Biochemist: Which surface does this antibody Fv cover on its target, a co-chaperone DjlA N-terminal domain-containing protein from Alphaproteobacteria?

The target is: MISHQDALIYTMVMVSAADNDITDAELSAMARRVRYLPVFAGFDSERLTEVTRDCAARLGEEDGLDNTLILIRDALSKKMRETAYVFACEIVLSDGEISQEELRILELIRHRLDIDRLVGSAIERAMAARYLRPGDV

The starting design is: VH: QVQLVQSGAEVKKPGASVKVSCKASGYTFVGSLIHWVRQAPGQGLEWMGRINFNRDDIKYAPRLQDRVTMTRDTSTSTVYMELSSLRSEDTAVYYCARQYTYLIDYWGQGTTVTVSS VL: DVVMTQSPLSLPVTLGQPASISCKSSQSLQNDIGLNRLNWFQQRPGQSPRRLIYEASIRDSGVPDRFSGSGSGTDFTLKISRVEAEDVGVYYCMQSFQEPLTFGQGTRLEIK

Structural biologist: It covers an acidic stretch, with D19 and D21 in a loop and D24 on a helix, plus a helical face carrying T49, R53, A56 and G60. All structures and binding effects here come from computation rather than measurement. HC and LC mark the binder's heavy and light chains, each numbered sequentially; unprefixed residues are the target's.

Biochemist: HC L103 only grazes D21 and R53. Does HC L103E compromise binding relative to the start?

Structural biologist: Yes, predicted binding is far worse, and no reliable pose emerges. Glutamate may be repelled by D21.

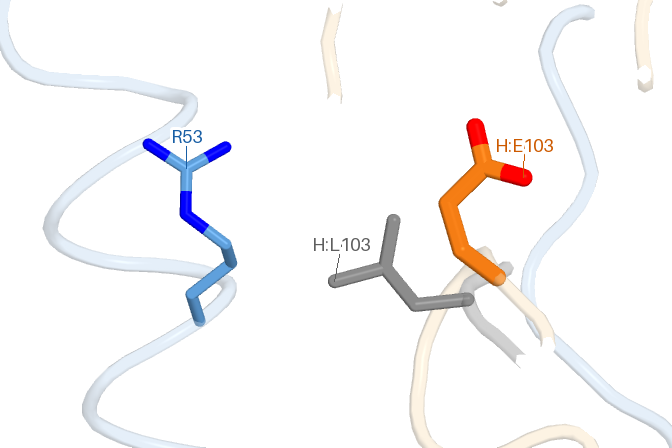
HC L103E is overlaid on the earlier pose near R53, with the old side chain gray, the new one orange and the target's residue blue. Only one of the repeated predictions is pictured each time, with dashes for its possible hydrogen bonds; only those that persist from model to model count as bonds in the text.

Biochemist: Suppose I claim that HC L103Y, replacing that same lightly touching leucine, binds better. Do you agree?

Structural biologist: I disagree; it is predicted to bind far worse, with no dependable pose. Since both replacements fail, this spot may need a modestly sized nonpolar residue.

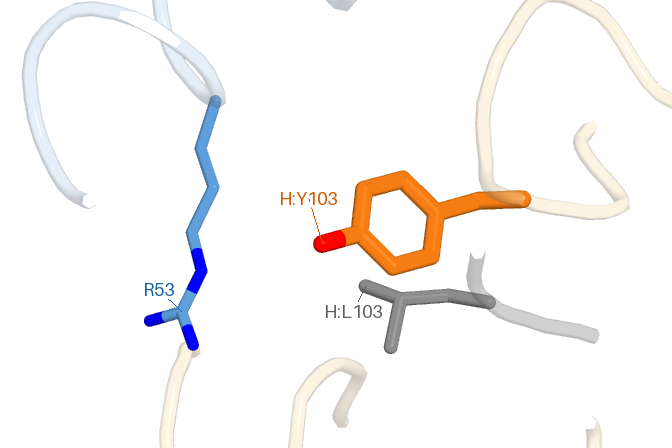
HC L103Y is shown beside R53.

Biochemist: HC N54 rests against D19, and LC E55 forms a salt bridge with R53. How does HC N54G with LC E55S affect affinity?

Structural biologist: Computed affinity decreases, and the pose is uncertain. Removing the salt bridge or loosening the loop with glycine could be responsible.

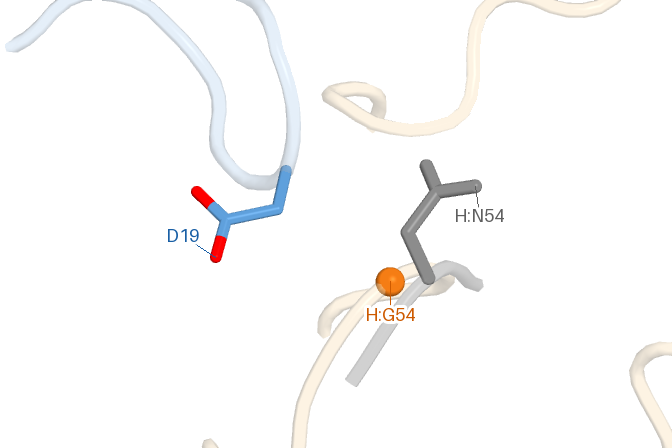
HC N54G is shown beside D19.

Biochemist: HC Y102 touches L27 and hydrogen-bonds to R53 and, through its backbone, D21. Does HC Y102R compromise binding?

Structural biologist: No, it's a predicted improvement, and this candidate becomes the best design so far. Arginine keeps the backbone bond, lies against I22 and L27, and forms a salt bridge with D24, so it probably complements the acidic stretch. Elsewhere, HC T28 gains a hydrogen bond to E61's backbone.

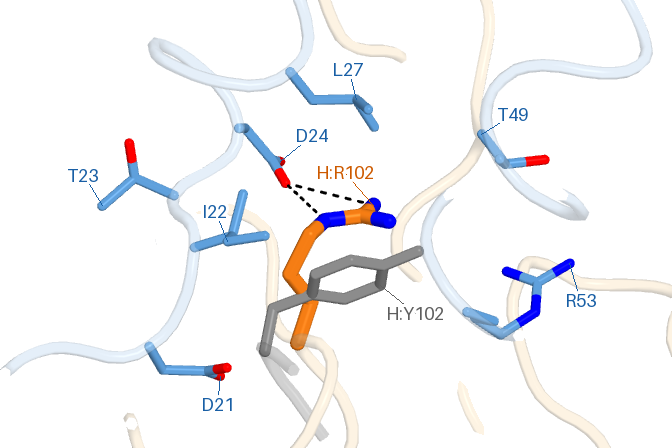
HC Y102R is shown among D21, I22, D24, L27 and R53.

Biochemist: HC V30 just brushes A17 and A18. Would you agree that adding HC V30L improves binding?

Structural biologist: No, modelled binding is worse, so valine stays. Leucine settles against A18 and L59, and those contacts don't explain the decline.

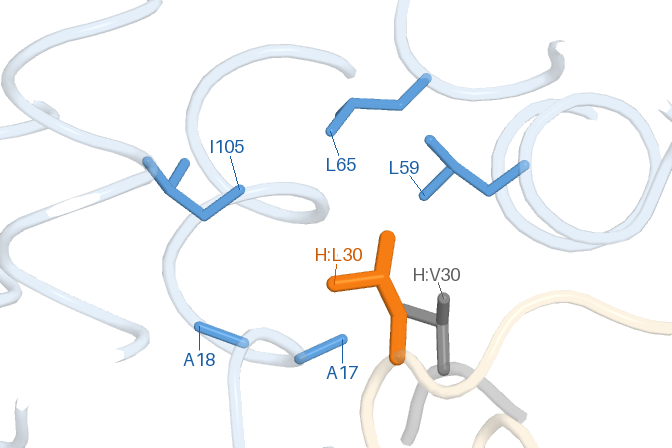
HC V30L is shown with A17, A18 and L59.

Biochemist: HC R55 touches N20 and forms a salt bridge with D19. What does HC R55N do to affinity?

Structural biologist: Predicted affinity falls sharply, leaving no trustworthy pose. Short, neutral asparagine presumably cannot replace the charge pairing.

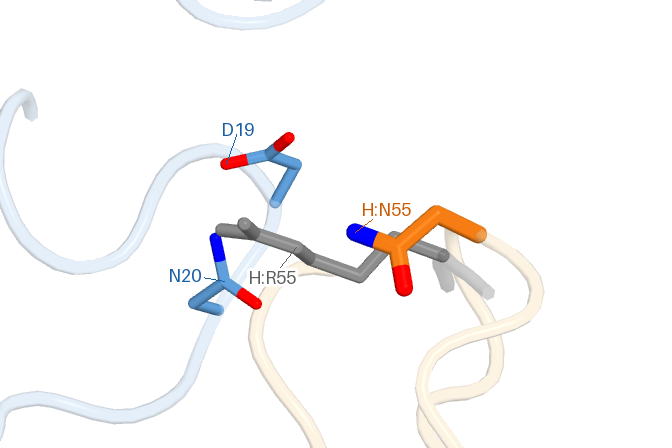
HC R55N is shown with D19 and N20.

Biochemist: HC Q99 hydrogen-bonds to D21. Does HC Q99L compromise binding?

Structural biologist: Yes, severely in the prediction, and the pose is unresolved. Leucine's side chain cannot donate that bond, which may leave D21 short of a partner.

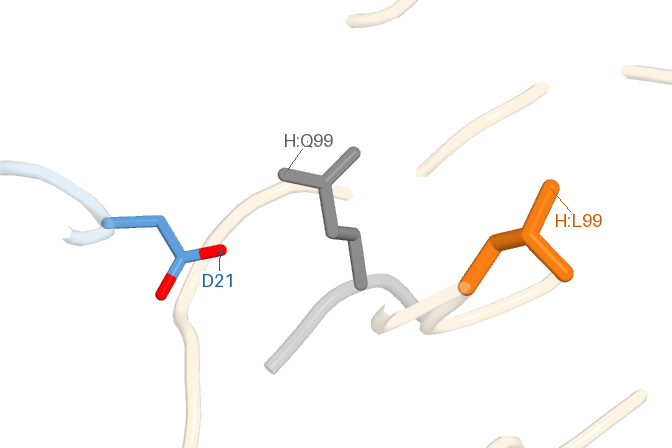
HC Q99L is overlaid on the earlier pose beside D21.

Biochemist: HC Q99R replaces the same partner of D21. Say I claim it beats the best design so far.

Structural biologist: I disagree; it is expected to bind far worse, and cannot be placed reliably. Despite its complementary charge, arginine may be too long where glutamine fits.

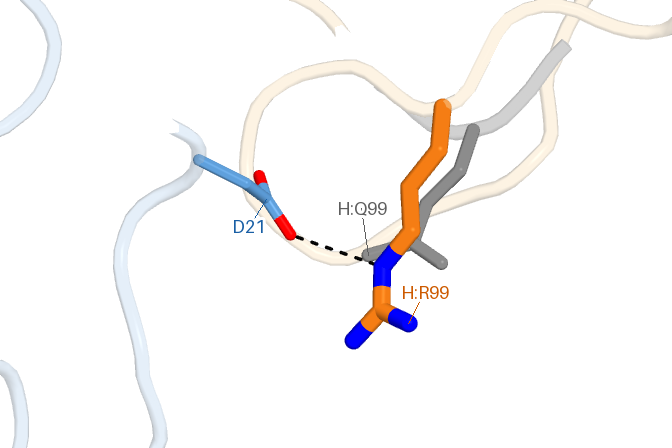
HC Q99R is shown beside D21.

Biochemist: LC N31 hydrogen-bonds to D24, while LC E55 pairs with R53. How do you evaluate LC N31Y with LC E55W?

Structural biologist: Computed affinity drops greatly, with no convincing pose. Bulky rings may disrupt these polar contacts, though neither edit can be blamed alone.

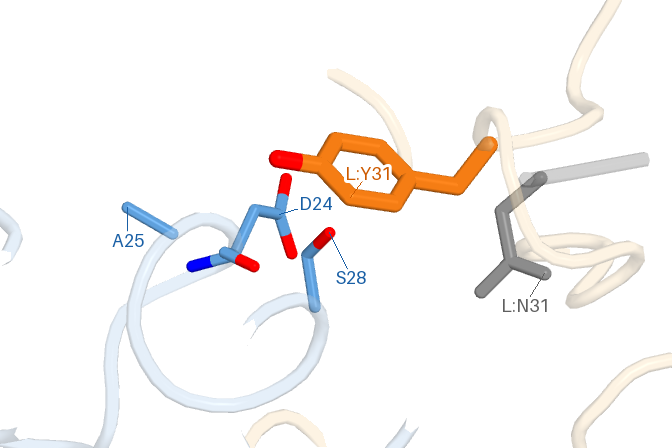
LC N31Y is shown with D24, A25 and S28.

Biochemist: HC Y100 lies against A56 and hydrogen-bonds to its backbone; HC L103 skims R53. Does HC Y100F with HC L103F compromise binding?

Structural biologist: Yes, predicted binding is far worse, without a settled pose. The lost hydroxyl could matter, as could another ring at HC 103, but this candidate cannot separate them.

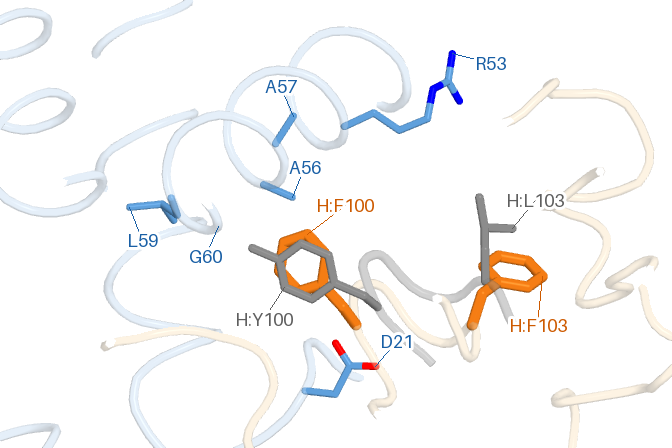
HC Y100F and HC L103F are shown with D21, R53, A56 and G60.

Biochemist: LC R37 forms a salt bridge with D24. Agree or disagree: LC R37P makes a better binder?

Structural biologist: Disagree; modelled binding is far worse and the placement uncertain. Proline removes the charge and may distort the backbone.

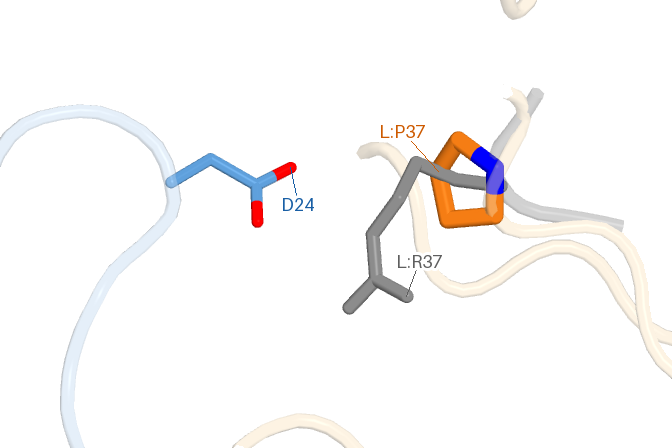
LC R37P is overlaid on the earlier pose beside D24.

Biochemist: HC T28 hydrogen-bonds to the backbones of G60 and E61. What is the effect of HC T28E?

Structural biologist: There's no discernible effect on predicted affinity, so threonine stays. Glutamate loses the E61 bond but leans on G60 and keeps the backbone-to-backbone bond there, which may explain the tolerance.

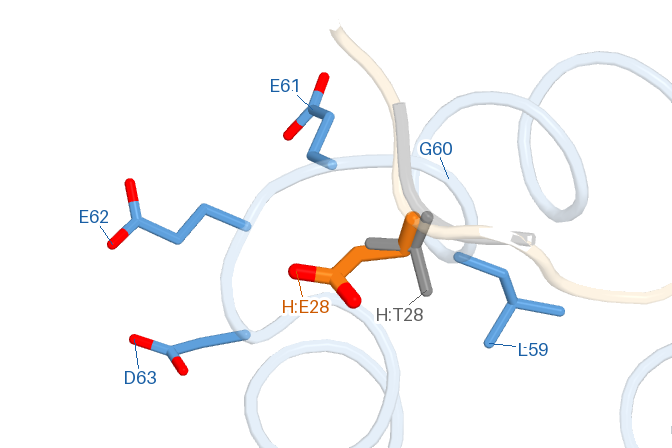
HC T28E is shown near G60 and E61.

Biochemist: HC Y100 still touches and hydrogen-bonds to A56, and LC L35 contacts T49. Does HC Y100L with LC L35I compromise binding?

Structural biologist: No, it's a large predicted improvement, and both edits carry forward. HC L100 touches A56 without the hydrogen bond, LC I35 hardly reaches T49, and HC R102 now also nestles against D24. Leucine may fit the small, nonpolar A56 better, but neither edit is tested alone.

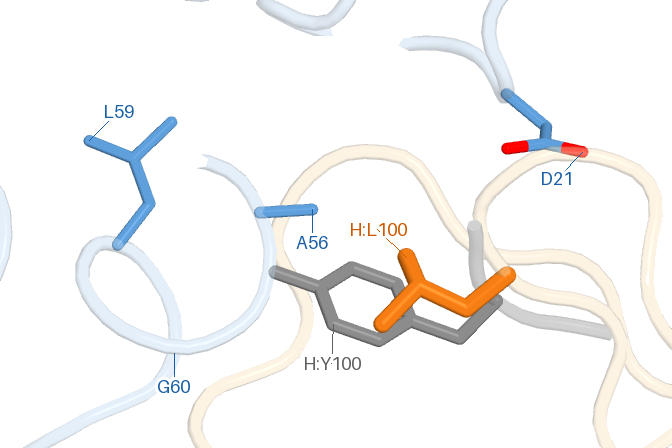
HC Y100L is shown with D21, A56, L59 and G60.

Biochemist: HC T101 rests on R53, and its backbone hydrogen-bonds to D21. Would you agree that HC T101V improves on the best design so far?

Structural biologist: I agree; it is predicted to bind better, and is kept. Valine contacts I22, T52 and R53, with backbone hydrogen bonds to D21 and R53. A methyl in place of the hydroxyl probably suits the carbon-rich parts of these neighbours. Elsewhere, HC F29 gains contact with M14 and A18, and HC T28 packs against G60, while HC N54 leaves D19.

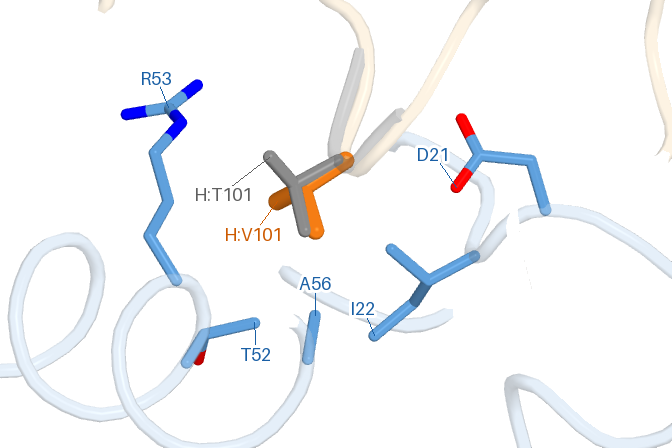
HC T101V is shown among D21, I22, T52 and R53.

Biochemist: LC R37 pairs with D24 but sits near the similarly charged R53. How does LC R37K affect affinity?

Structural biologist: Computed affinity decreases greatly, so arginine stays. Lysine keeps the salt bridge and HC N54 regains D19, yet HC F29 loses M14, A18 and L59. The local contacts don't explain the drop; perhaps the whole binder shifts.

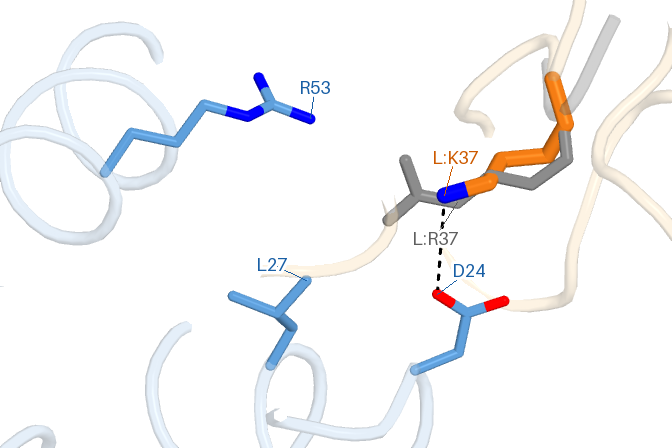
LC R37K is shown with D24, L27 and R53.

Biochemist: Which design is best overall?

Structural biologist: The one carrying HC Y100L, HC T101V, HC Y102R and LC L35I. It is predicted to bind far better than the start, with a confidently modelled interface.

Its sequence is: VH: QVQLVQSGAEVKKPGASVKVSCKASGYTFVGSLIHWVRQAPGQGLEWMGRINFNRDDIKYAPRLQDRVTMTRDTSTSTVYMELSSLRSEDTAVYYCARQLVRLIDYWGQGTTVTVSS VL: DVVMTQSPLSLPVTLGQPASISCKSSQSLQNDIGINRLNWFQQRPGQSPRRLIYEASIRDSGVPDRFSGSGSGTDFTLKISRVEAEDVGVYYCMQSFQEPLTFGQGTRLEIK

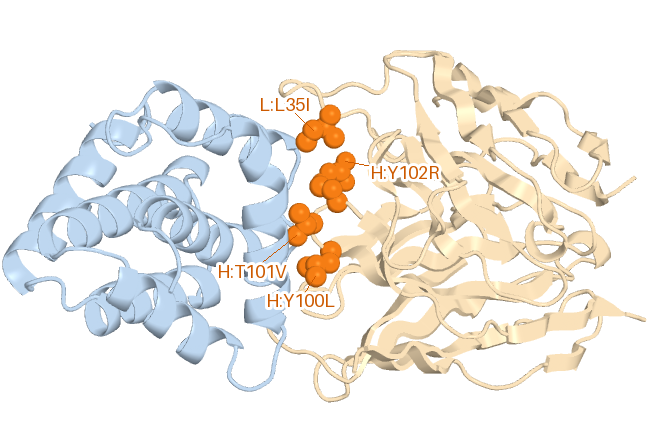
The whole final complex shows the target in pale blue, the binder in pale orange and the side chains that differ from the start as orange spheres.

Biochemist: So what does this target want from a binder?

Structural biologist: The predictions favor positive charges and hydrogen-bond donors along the acidic stretch: HC R55 and HC N52 at D19, HC Q99 at D21, and HC R102, LC N31 and LC R37 at D24. Acidic LC E55 answers R53. They also favor compact nonpolar residues at HC 100, 101 and 103, against A56, I22 and R53, although the leucine at HC 100 is only seen together with LC L35I. HC F29 covers the hydrophobic patch around M14, A18 and L59.

They argue against removing those polar partners, enlarging HC V30, or putting an acid or aromatic ring at HC 103. Matching charge alone seems insufficient: arginine at HC 99 and lysine at LC 37 both fare far worse, so shape and reach probably matter too.